The target is a toxin from Gammaproteobacteria, or possibly one domain of it: MSEYRLSEAAEQDLRDMYEFGFREFGELQADQFYNKLFDRIELMIDSPMLGKAADEIYPGLRRFEFTPYVVFYQIKDYGIYVLRLLRQSQIVKARHFETSLESDS

The starting binder is a nanobody, numbered sequentially along its chain rather than by an antibody scheme: QVQLVESGGGLVQAGGSLRLSCAASGITRRIYKMGWYRQAPGKERELVAGILTIIGFKYYADSVKGRFTISRDNAKNTVYLQMNSLKPEDTAVYYCAAHVSYRGYKVYWGQGTQVTVSS

In silico complex, binder last:
């Protein structure tokens, strides 16, 4: 049975996303976006290779687009580990992920 | 067949307190948000408080911030609303809602519980 887990940084990224959406577009749109994001994460558990490799940023990193965000994750024995949710407009570097790594490899 | 049951409503004097409970049963999918909404006669239903259950984020309408507290019992899919320093303008039917991740957006509603605050 596959599952997903969120880094602490990813949880904070999700709070930031929800707060921004709520402030700018209201509760209904923030809720719909949040729900669709988690529906996509559940799809990625079943088909983790659907995302793109992002090894050029950090070894073993993968990503999928969820406009205006990109979700960064790694494939794990249990499913996927979500490291970060960053805006598509950001310049992304290895340091964005170094504190998000799962402690047991 | 999700079922939401509210309880704890009633009549209270201004300045008083009430605690509402909402028990969710029949959960077959992840609940990503639970919340409280209220509707006074002749007005639209409005948000009171919500909790994003996956990440634990809580938020409140401006009109209740500092007076109301939402909380959740992780073991039982039960959400609470502690209402302190009640005002006559808090008089409304209070509804619990559960937002479920199921191929899009699905919201389940309770039948509501009346809160009446007398001056």
């Amino acid at each position: 049975m596959s599952e997903y887990r969120l880094s602490e940084a990813a949880e904070q990224d999700l709070r930031d996303m929800y707060e921004f959406g709520f402030r700018e577009f209201g509760e209904l749109q923030a809720d719909q976006f949040y729900n669709k994001l988690f529906d996509r994460i559940e799809l990625m558990i079943d088909s983790p290779m659907l995302g793109k490799a992002a090894d050029e940023i950090y070894p073993g990193l993968r990503r999928f687009e969820f406009t205006p965000y990109v979700v960064f994750y790694q494939i794990k024995d249990y499913g996927i580990y979500v490291l970060r949710l960053l805006r598509q407009s950001q310049i992304v570097k290895a340091r964005h992920f170094e504190t998000s790594l799962e402690s047991d490899s | 067949q999700v079922q939401l049951v509210e309880s704890g409503g009633g009549l209270v004097q201004a300045g008083g307190s009430l605690r509402l409970s909402c028990a969710a049963s029949g959960i077959t999918r992840r609940i990503y948000k639970m919340g409280w909404y209220r509707q006074a006669p002749g007005k639209e239903r409005e948000l009171v408080a919500g909790i994003l259950t996956i990440i634990g984020f809580k938020y409140y309408a401006d009109s209740v911030k500092g007076r109301f507290t939402i909380s959740r019992d992780n073991a039982k899919n039960t959400v609470y609303l502690q209402m302190n320093s009640l005002k006559p303008e808090d008089t409304a039917v209070y509804y619990c809602a559960a937002h479920v991740s199921y191929r899009g957006y699905k919201v389940y509603w309770g039948q509501g519980t009346q809160v009446t605050v007398s001056s």

The site is mostly helical, with target Y4 and L6 contributed by a strand. Target L14, Y18, F22, Y34 and F38 offer hydrophobic surface, interspersed with acidic residues such as E19, E27, D31, D39 and E42. From the binder's CDR1, R30 meets target Y4, Y32 rests on target Y34 and N35, and K33 pairs with target E27 and D31. CDR2 covers much of the hydrophobic surface, framework residues Y37 and L47 reach target E27, and CDR3 hydrogen-bonds to target N35 and D39.

All structures here are computed, and every change in binding reflects how a structure prediction model scores the interface, not a measurement. Each variant edits the best binder so far, the incumbent, and is compared with it.

F57→P/G104→R scores below the starting design. Binder F57 in CDR2 had lain against target R15, Y18 and E19, while the backbone of G104 in CDR3 hydrogen-bonded to target N35 and D39. The variant cannot be placed reliably, so its contacts are unknown. Proline may distort CDR2, or arginine may crowd a space suited to glycine.

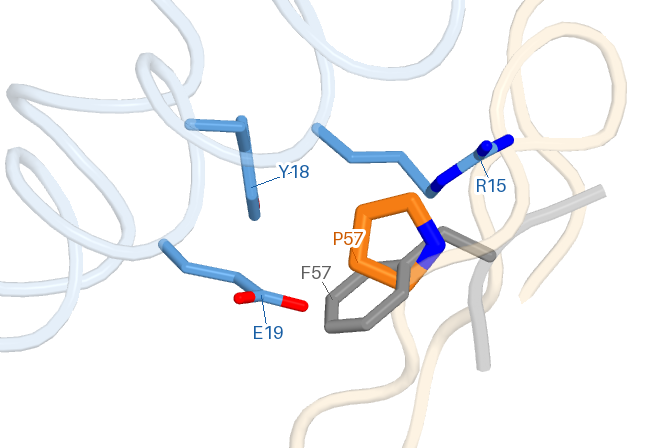
F57→P beside target R15, Y18 and E19, with the old side chain gray, the new one orange and target residues blue. In every panel, a dashed line is a polar contact in that particular model; a bond that most other predictions lack is treated as absent in the text.

I54→V/S101→R scores far above the starting design and becomes the incumbent. In CDR3, S101 offered a hydrogen bond to target D39; arginine forms salt bridges with D39 and E42, hydrogen-bonds to N35 and lies along F38. In CDR2, V54 gives up the isoleucine's contact with target F38, and binder R30 also leaves target Y4. A long cation reaching neighboring acids is the likelier source of the gain, although the edits are not separated.

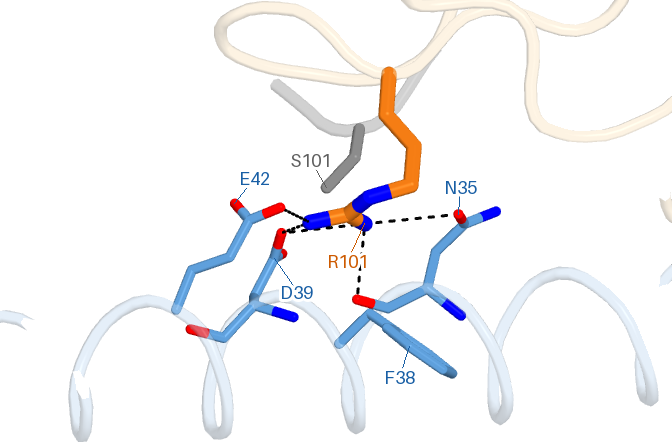
S101→R with target N35, F38, D39 and E42.

With K33→H/R101→N, predicted binding is greatly reduced. Both new side chains still hydrogen-bond, H33 to target D31 and N101 to target D39, but the salt bridges at both positions are gone. Short, largely neutral groups appear to be poor substitutes for cations on this acidic surface.

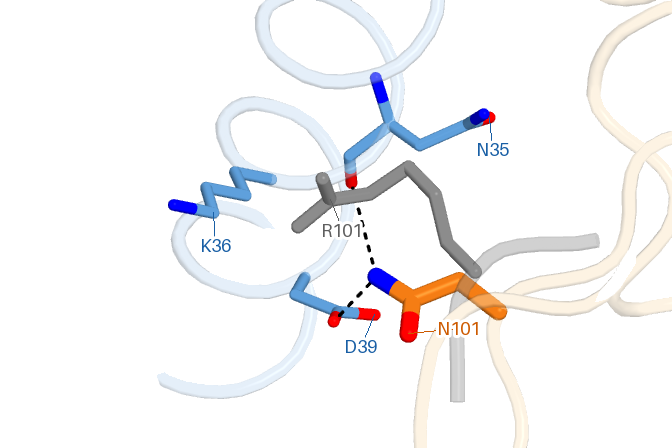
R101→N near target N35, K36 and D39, with the old binder laid onto the new pose.

The predicted effect of I55→T/G56→P is strongly negative. I55 in CDR2 touched target L14 and R15 and made a backbone hydrogen bond to R15; threonine keeps only the packing against R15. G56 merely grazed that arginine, and proline makes no consistent contact. Lost hydrophobic surface and a constrained backbone could each contribute.

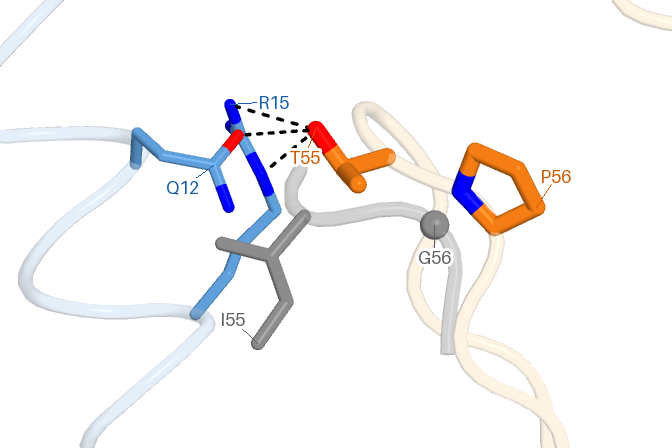
I55→T/G56→P near target Q12 and R15, with the old binder laid onto the new pose.

Y32→H/K33→N is far inferior by the score. Binder H32 touches target F38 instead of Y34 and N35, while N33 trades the salt bridges to target E27 and D31 for a hydrogen bond to D31. CDR1 thus loses aromatic packing and charge pairing together, and either may matter.

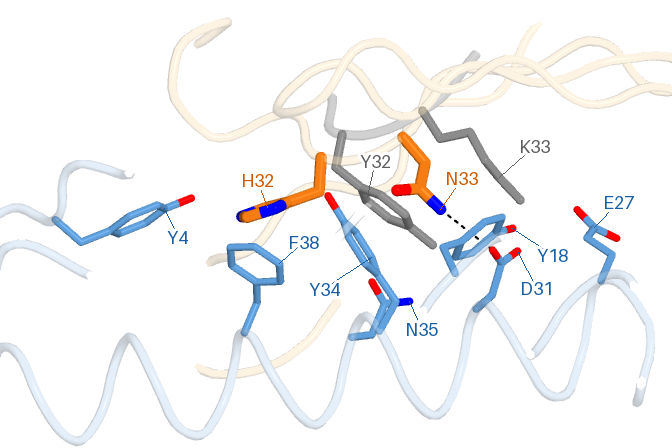
Y32→H/K33→N among target Y4, Y18, E27, D31, Y34, N35 and F38.

K33→P/I55→K is expected to hurt severely, and the model finds no dependable arrangement for the complex. The edits remove the binder's cation at target E27 and D31 and introduce one where isoleucine met target L14 and R15. Repulsion from R15 is plausible, as is backbone strain from proline.

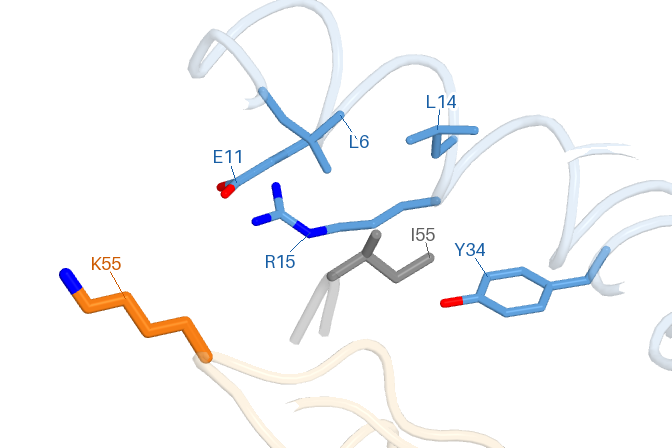
I55→K near target L6, E11, L14, R15 and Y34, with the variant laid onto the earlier design's pose.

I55→M/Y59→I scores below the incumbent. Methionine still touches target L14 and R15 but lacks the backbone hydrogen bond. Further along CDR2, Y59 had rested against target Y18, F22 and E27 and hydrogen-bonded to Y18 and E27; isoleucine retains only the packing with the two rings. Hydrophobicity alone seems insufficient at one or both positions.

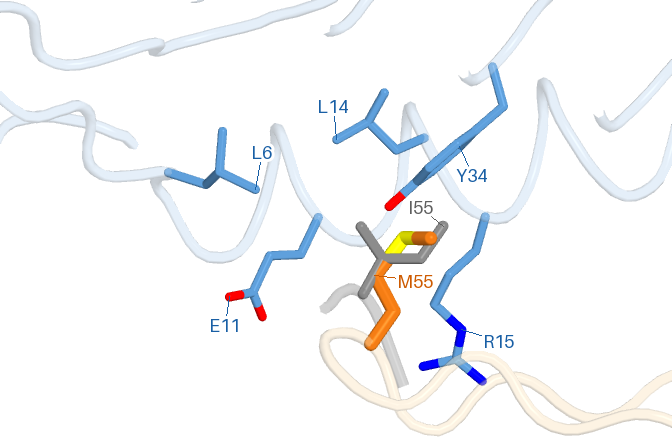
I55→M with target L6, E11, L14, R15 and Y34.

Y32→W/I55→V is superior by the score, and both edits are carried forward. Tryptophan gives up a hydrogen bond to target N35 but spreads across D31 as well as Y34 and N35. Valine, branched near the backbone like isoleucine, preserves the contacts with target L14 and R15, backbone hydrogen bond included. The broader ring may explain the gain, though neither edit is tested alone.

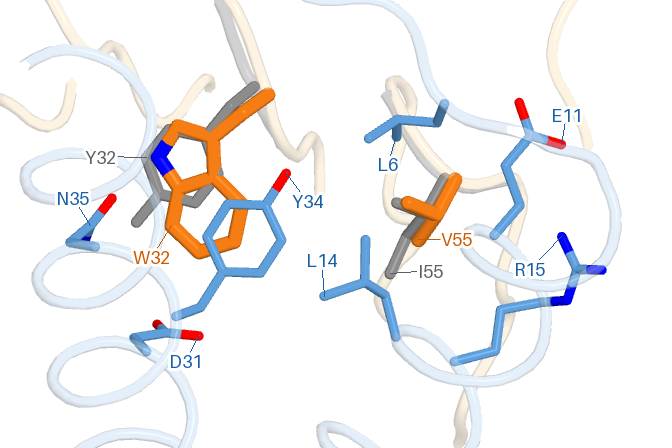
Y32→W/I55→V with target L6, E11, L14, R15, D31, Y34 and N35.

Predicted binding is reduced by F57→R/Y59→L. Binder R57 gains a salt bridge to target E19 but leaves Y18, and L59 keeps target Y18 and F22 while losing E27 and the tyrosine's hydrogen bonds. The new charge pair apparently does not repay these losses.

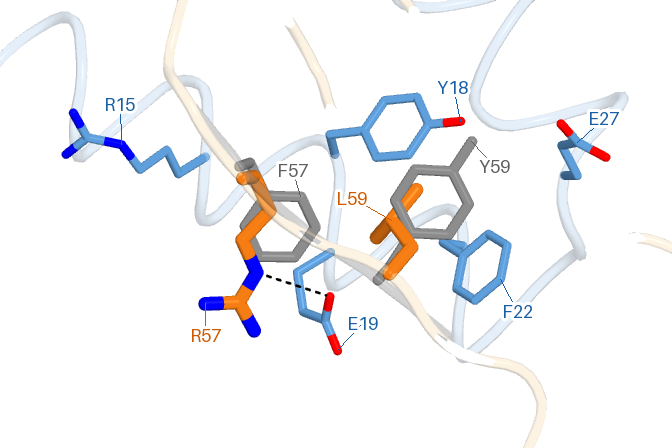
F57→R/Y59→L with target R15, Y18, E19, F22 and E27.

For W32→F/Y59→R, the predicted effect is negative. Phenylalanine touches the same target residues as tryptophan, whereas R59 keeps only target F22 and forms no salt bridge with E27. A new pairing of binder R30 with target E42 does not rescue the variant. The contacts point toward position 59, although the smaller ring at 32 may share the cost.

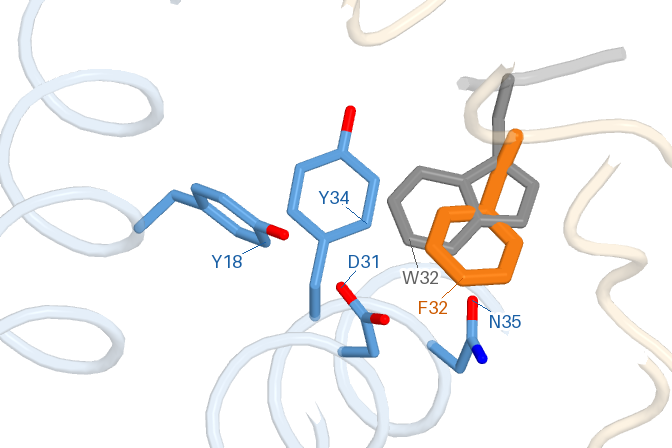
W32→F with target Y18, D31, Y34 and N35.

Y59→K/R101→V falls far below the incumbent in score and yields no trustworthy binding geometry. Valine cannot reproduce the arginine's salt bridges to target D39 and E42, and lysine lacks the ring that lay against target Y18 and F22. Either loss could unsettle the complex.

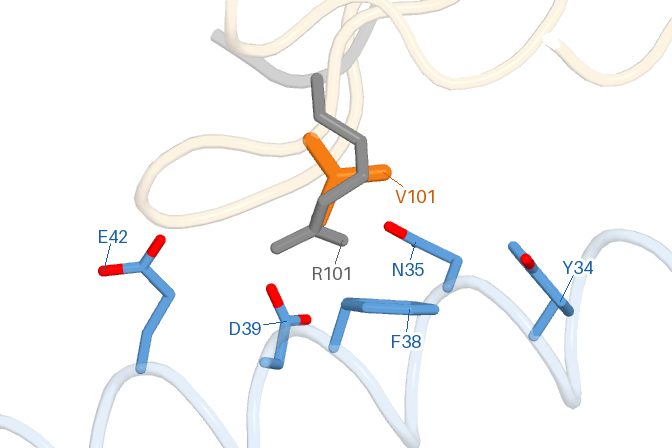
R101→V with target Y34, N35, F38, D39 and E42.

T53→I/V54→L is expected to help, and this variant becomes the incumbent. Binder V54 only skimmed target Y4, L6, E11 and Y34, whereas the longer leucine settles against L6 and F38, plausibly filling a hydrophobic gap. Position 53 makes no lasting contact with the target before or after, so any contribution from it is probably indirect.

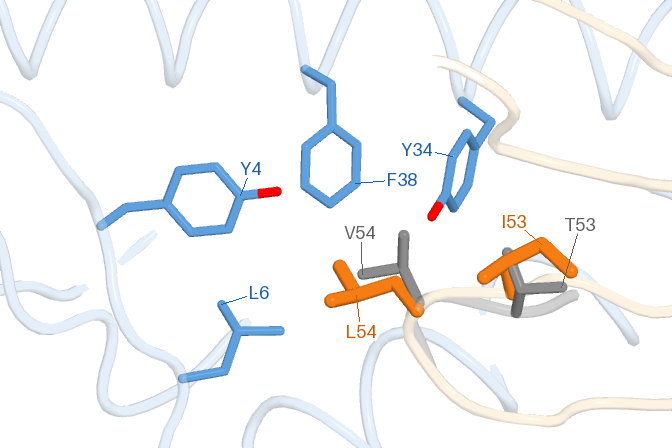
T53→I/V54→L with target Y4, L6, Y34 and F38.

With L52→Y/F57→I, predicted binding drops sharply and the binder's placement becomes uncertain. L52 in CDR2 had fitted against target Y18 and Y34, where a tyrosine may be too bulky. Isoleucine at 57 might also cover target R15, Y18 and E19 less well than phenylalanine.

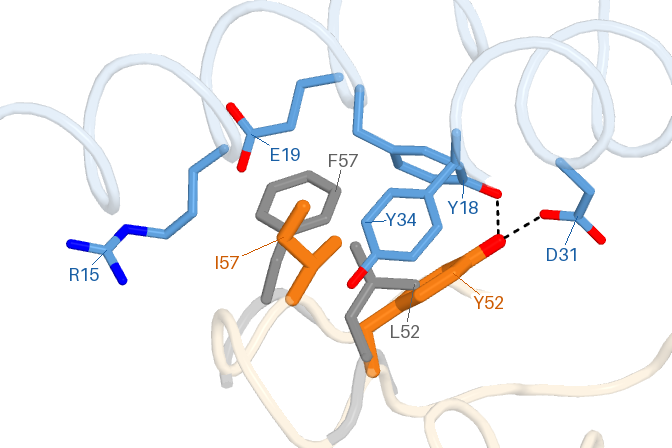
L52→Y/F57→I with target R15, Y18, E19, D31 and Y34.

K33→N/Y59→W is markedly inferior by the score, again without a credible model of the complex. Asparagine removes the charge that paired with target E27 and D31, and tryptophan may overfill the space beside target Y18 and F22. Every replacement of K33 has accompanied a large predicted loss, though always alongside another edit.

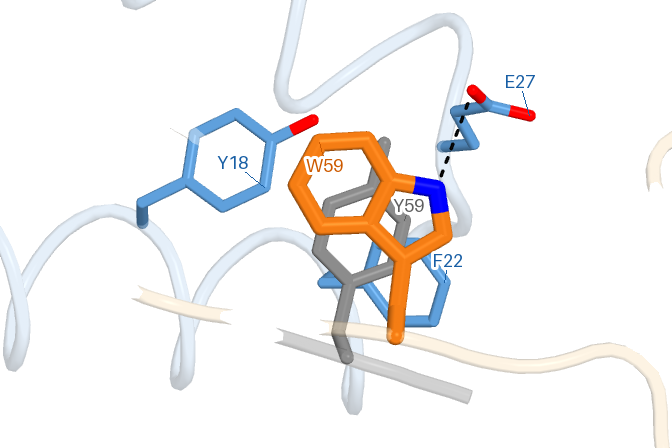
Y59→W with target Y18, F22 and E27.

F57→R/Y59→F scores far below the incumbent. Binder R57 again exchanges target Y18 for a salt bridge to E19, while F59 keeps target Y18 and F22 but loses E27 and both hydrogen bonds. The contacts do not explain why the drop is larger than with F57→R/Y59→L.

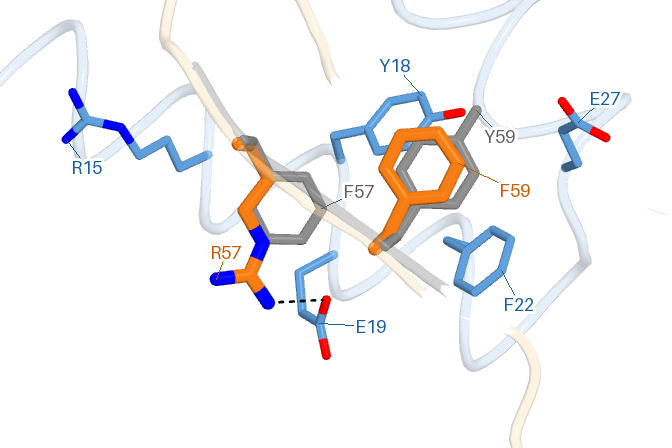
F57→R/Y59→F with target R15, Y18, E19, F22 and E27.

L52→I/Y59→F leaves predicted binding essentially unchanged, and the incumbent stays. Isoleucine retains target Y18 and Y34, while F59 sheds the same contacts as in the previous variant. Unless I52 compensates, the tyrosine hydroxyl is dispensable, which suggests that R57 accounted for much of the preceding loss.

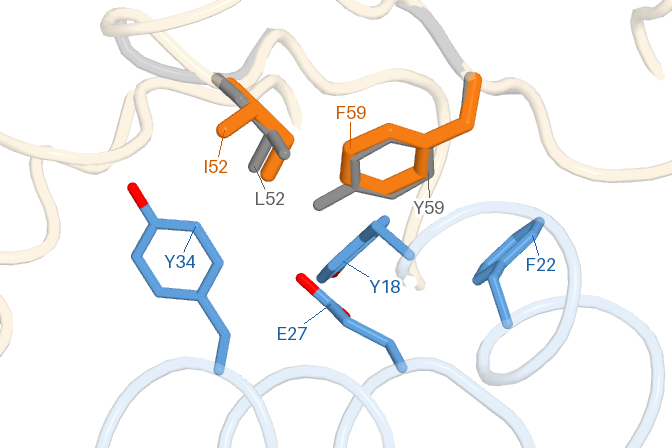
L52→I/Y59→F with target Y18, F22, E27 and Y34.

W32→I/L52→N is expected to hurt substantially. The binder adopts a different pose, in which I32 touches only target Y34, and N52 leaves Y34 while hydrogen-bonding to target Y18 and E27. These polar bonds seem a poor exchange for the broad ring and hydrophobic packing.

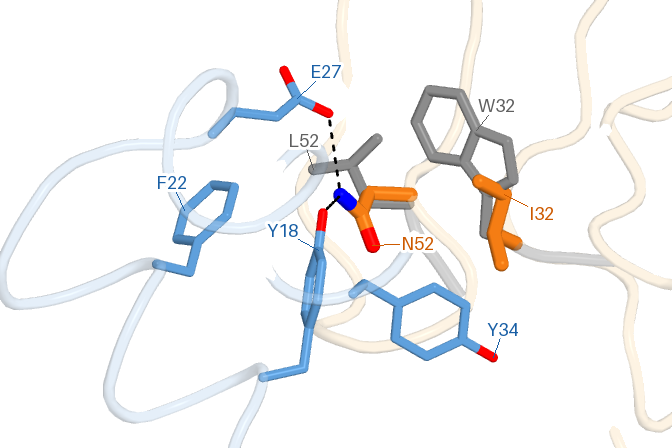
W32→I/L52→N near target Y18, F22, E27 and Y34, with the old binder laid onto the new pose.

F57→Y/K58→T scores about level with the incumbent and is not kept. Tyrosine covers target R15, Y18 and E19 just as phenylalanine does, and neither residue at binder position 58 engages the target consistently. Preserved packing probably accounts for the tie.

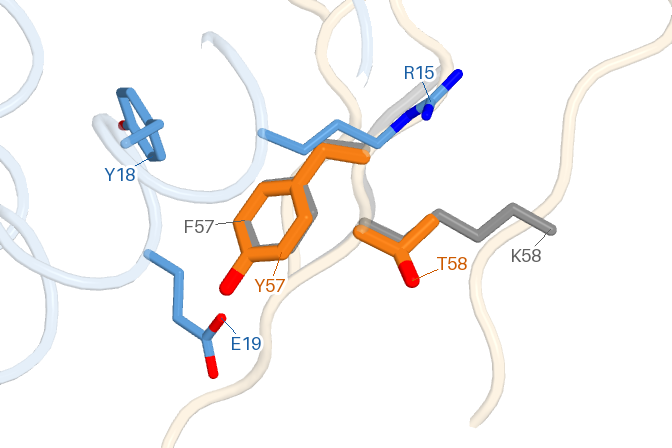
F57→Y/K58→T with target R15, Y18 and E19.

The predicted effect of F57→L/Y105→W is roughly neutral, so the incumbent is retained. Leucine maintains the phenylalanine's contacts, suggesting that position 57 need not be aromatic. In CDR3, Y105 touched target N35 and hydrogen-bonded to D39; tryptophan leaves D39 and lies across L28, D31, Q32 and N35, perhaps an even trade.

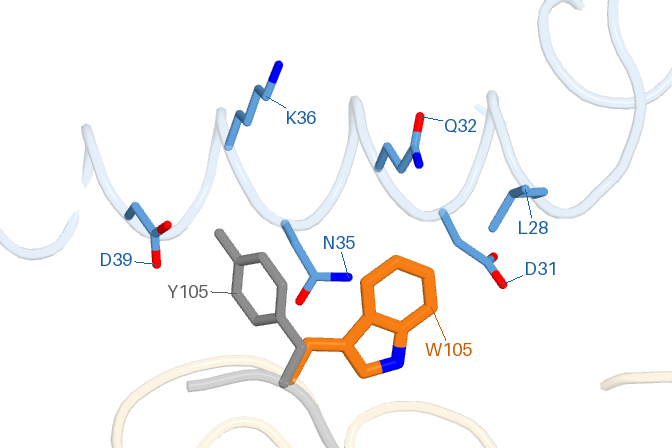
Y105→W with target L28, D31, Q32, N35, K36 and D39.

The best design overall carries Y32→W/T53→I/I54→L/I55→V/S101→R, scores far above the start and has a confidently predicted interface: QVQLVESGGGLVQAGGSLRLSCAASGITRRIWKMGWYRQAPGKERELVAGILILVGFKYYADSVKGRFTISRDNAKNTVYLQMNSLKPEDTAVYYCAAHVRYRGYKVYWGQGTQVTVSS

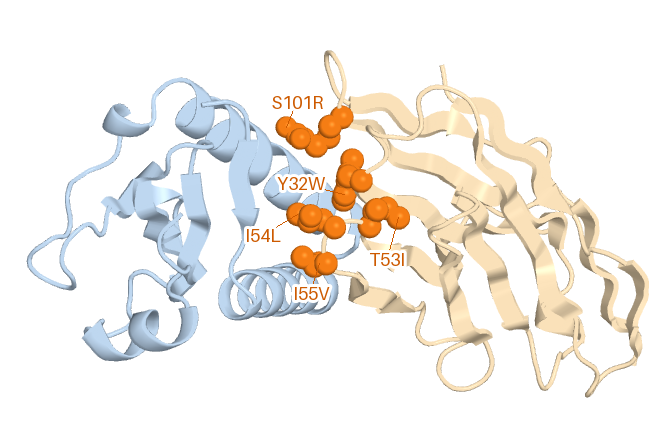
The final complex, with the target pale blue, the binder pale orange and side chains that differ from the start as orange spheres.

Because the edits came in pairs, preferences at single positions remain inferences. The predictions favor a binder with long cations facing the target's acids: lysine at 33 for E27 and D31, and arginine at 101 for D39 and E42. They also favor a broad ring at 32 over target D31, Y34 and N35, and aliphatic side chains in CDR2: leucine or isoleucine at 52 against target Y18 and Y34, leucine at 54 against target L6 and F38, and valine or isoleucine at 55, whose backbone bonds to target R15.

Around target Y18, the predictions favor phenylalanine, tyrosine or leucine at binder position 57, and tyrosine or phenylalanine at 59, which also meets target F22. Position 105 accommodates tyrosine or tryptophan, and framework Y37 and L47 support the interface at target E27 but are never varied. The changes to avoid, on this computed evidence, are removing the cation at 33 or 101, placing one at 55, 57 or 59, putting a bulky or polar residue at 52, and introducing proline into the contacting loops.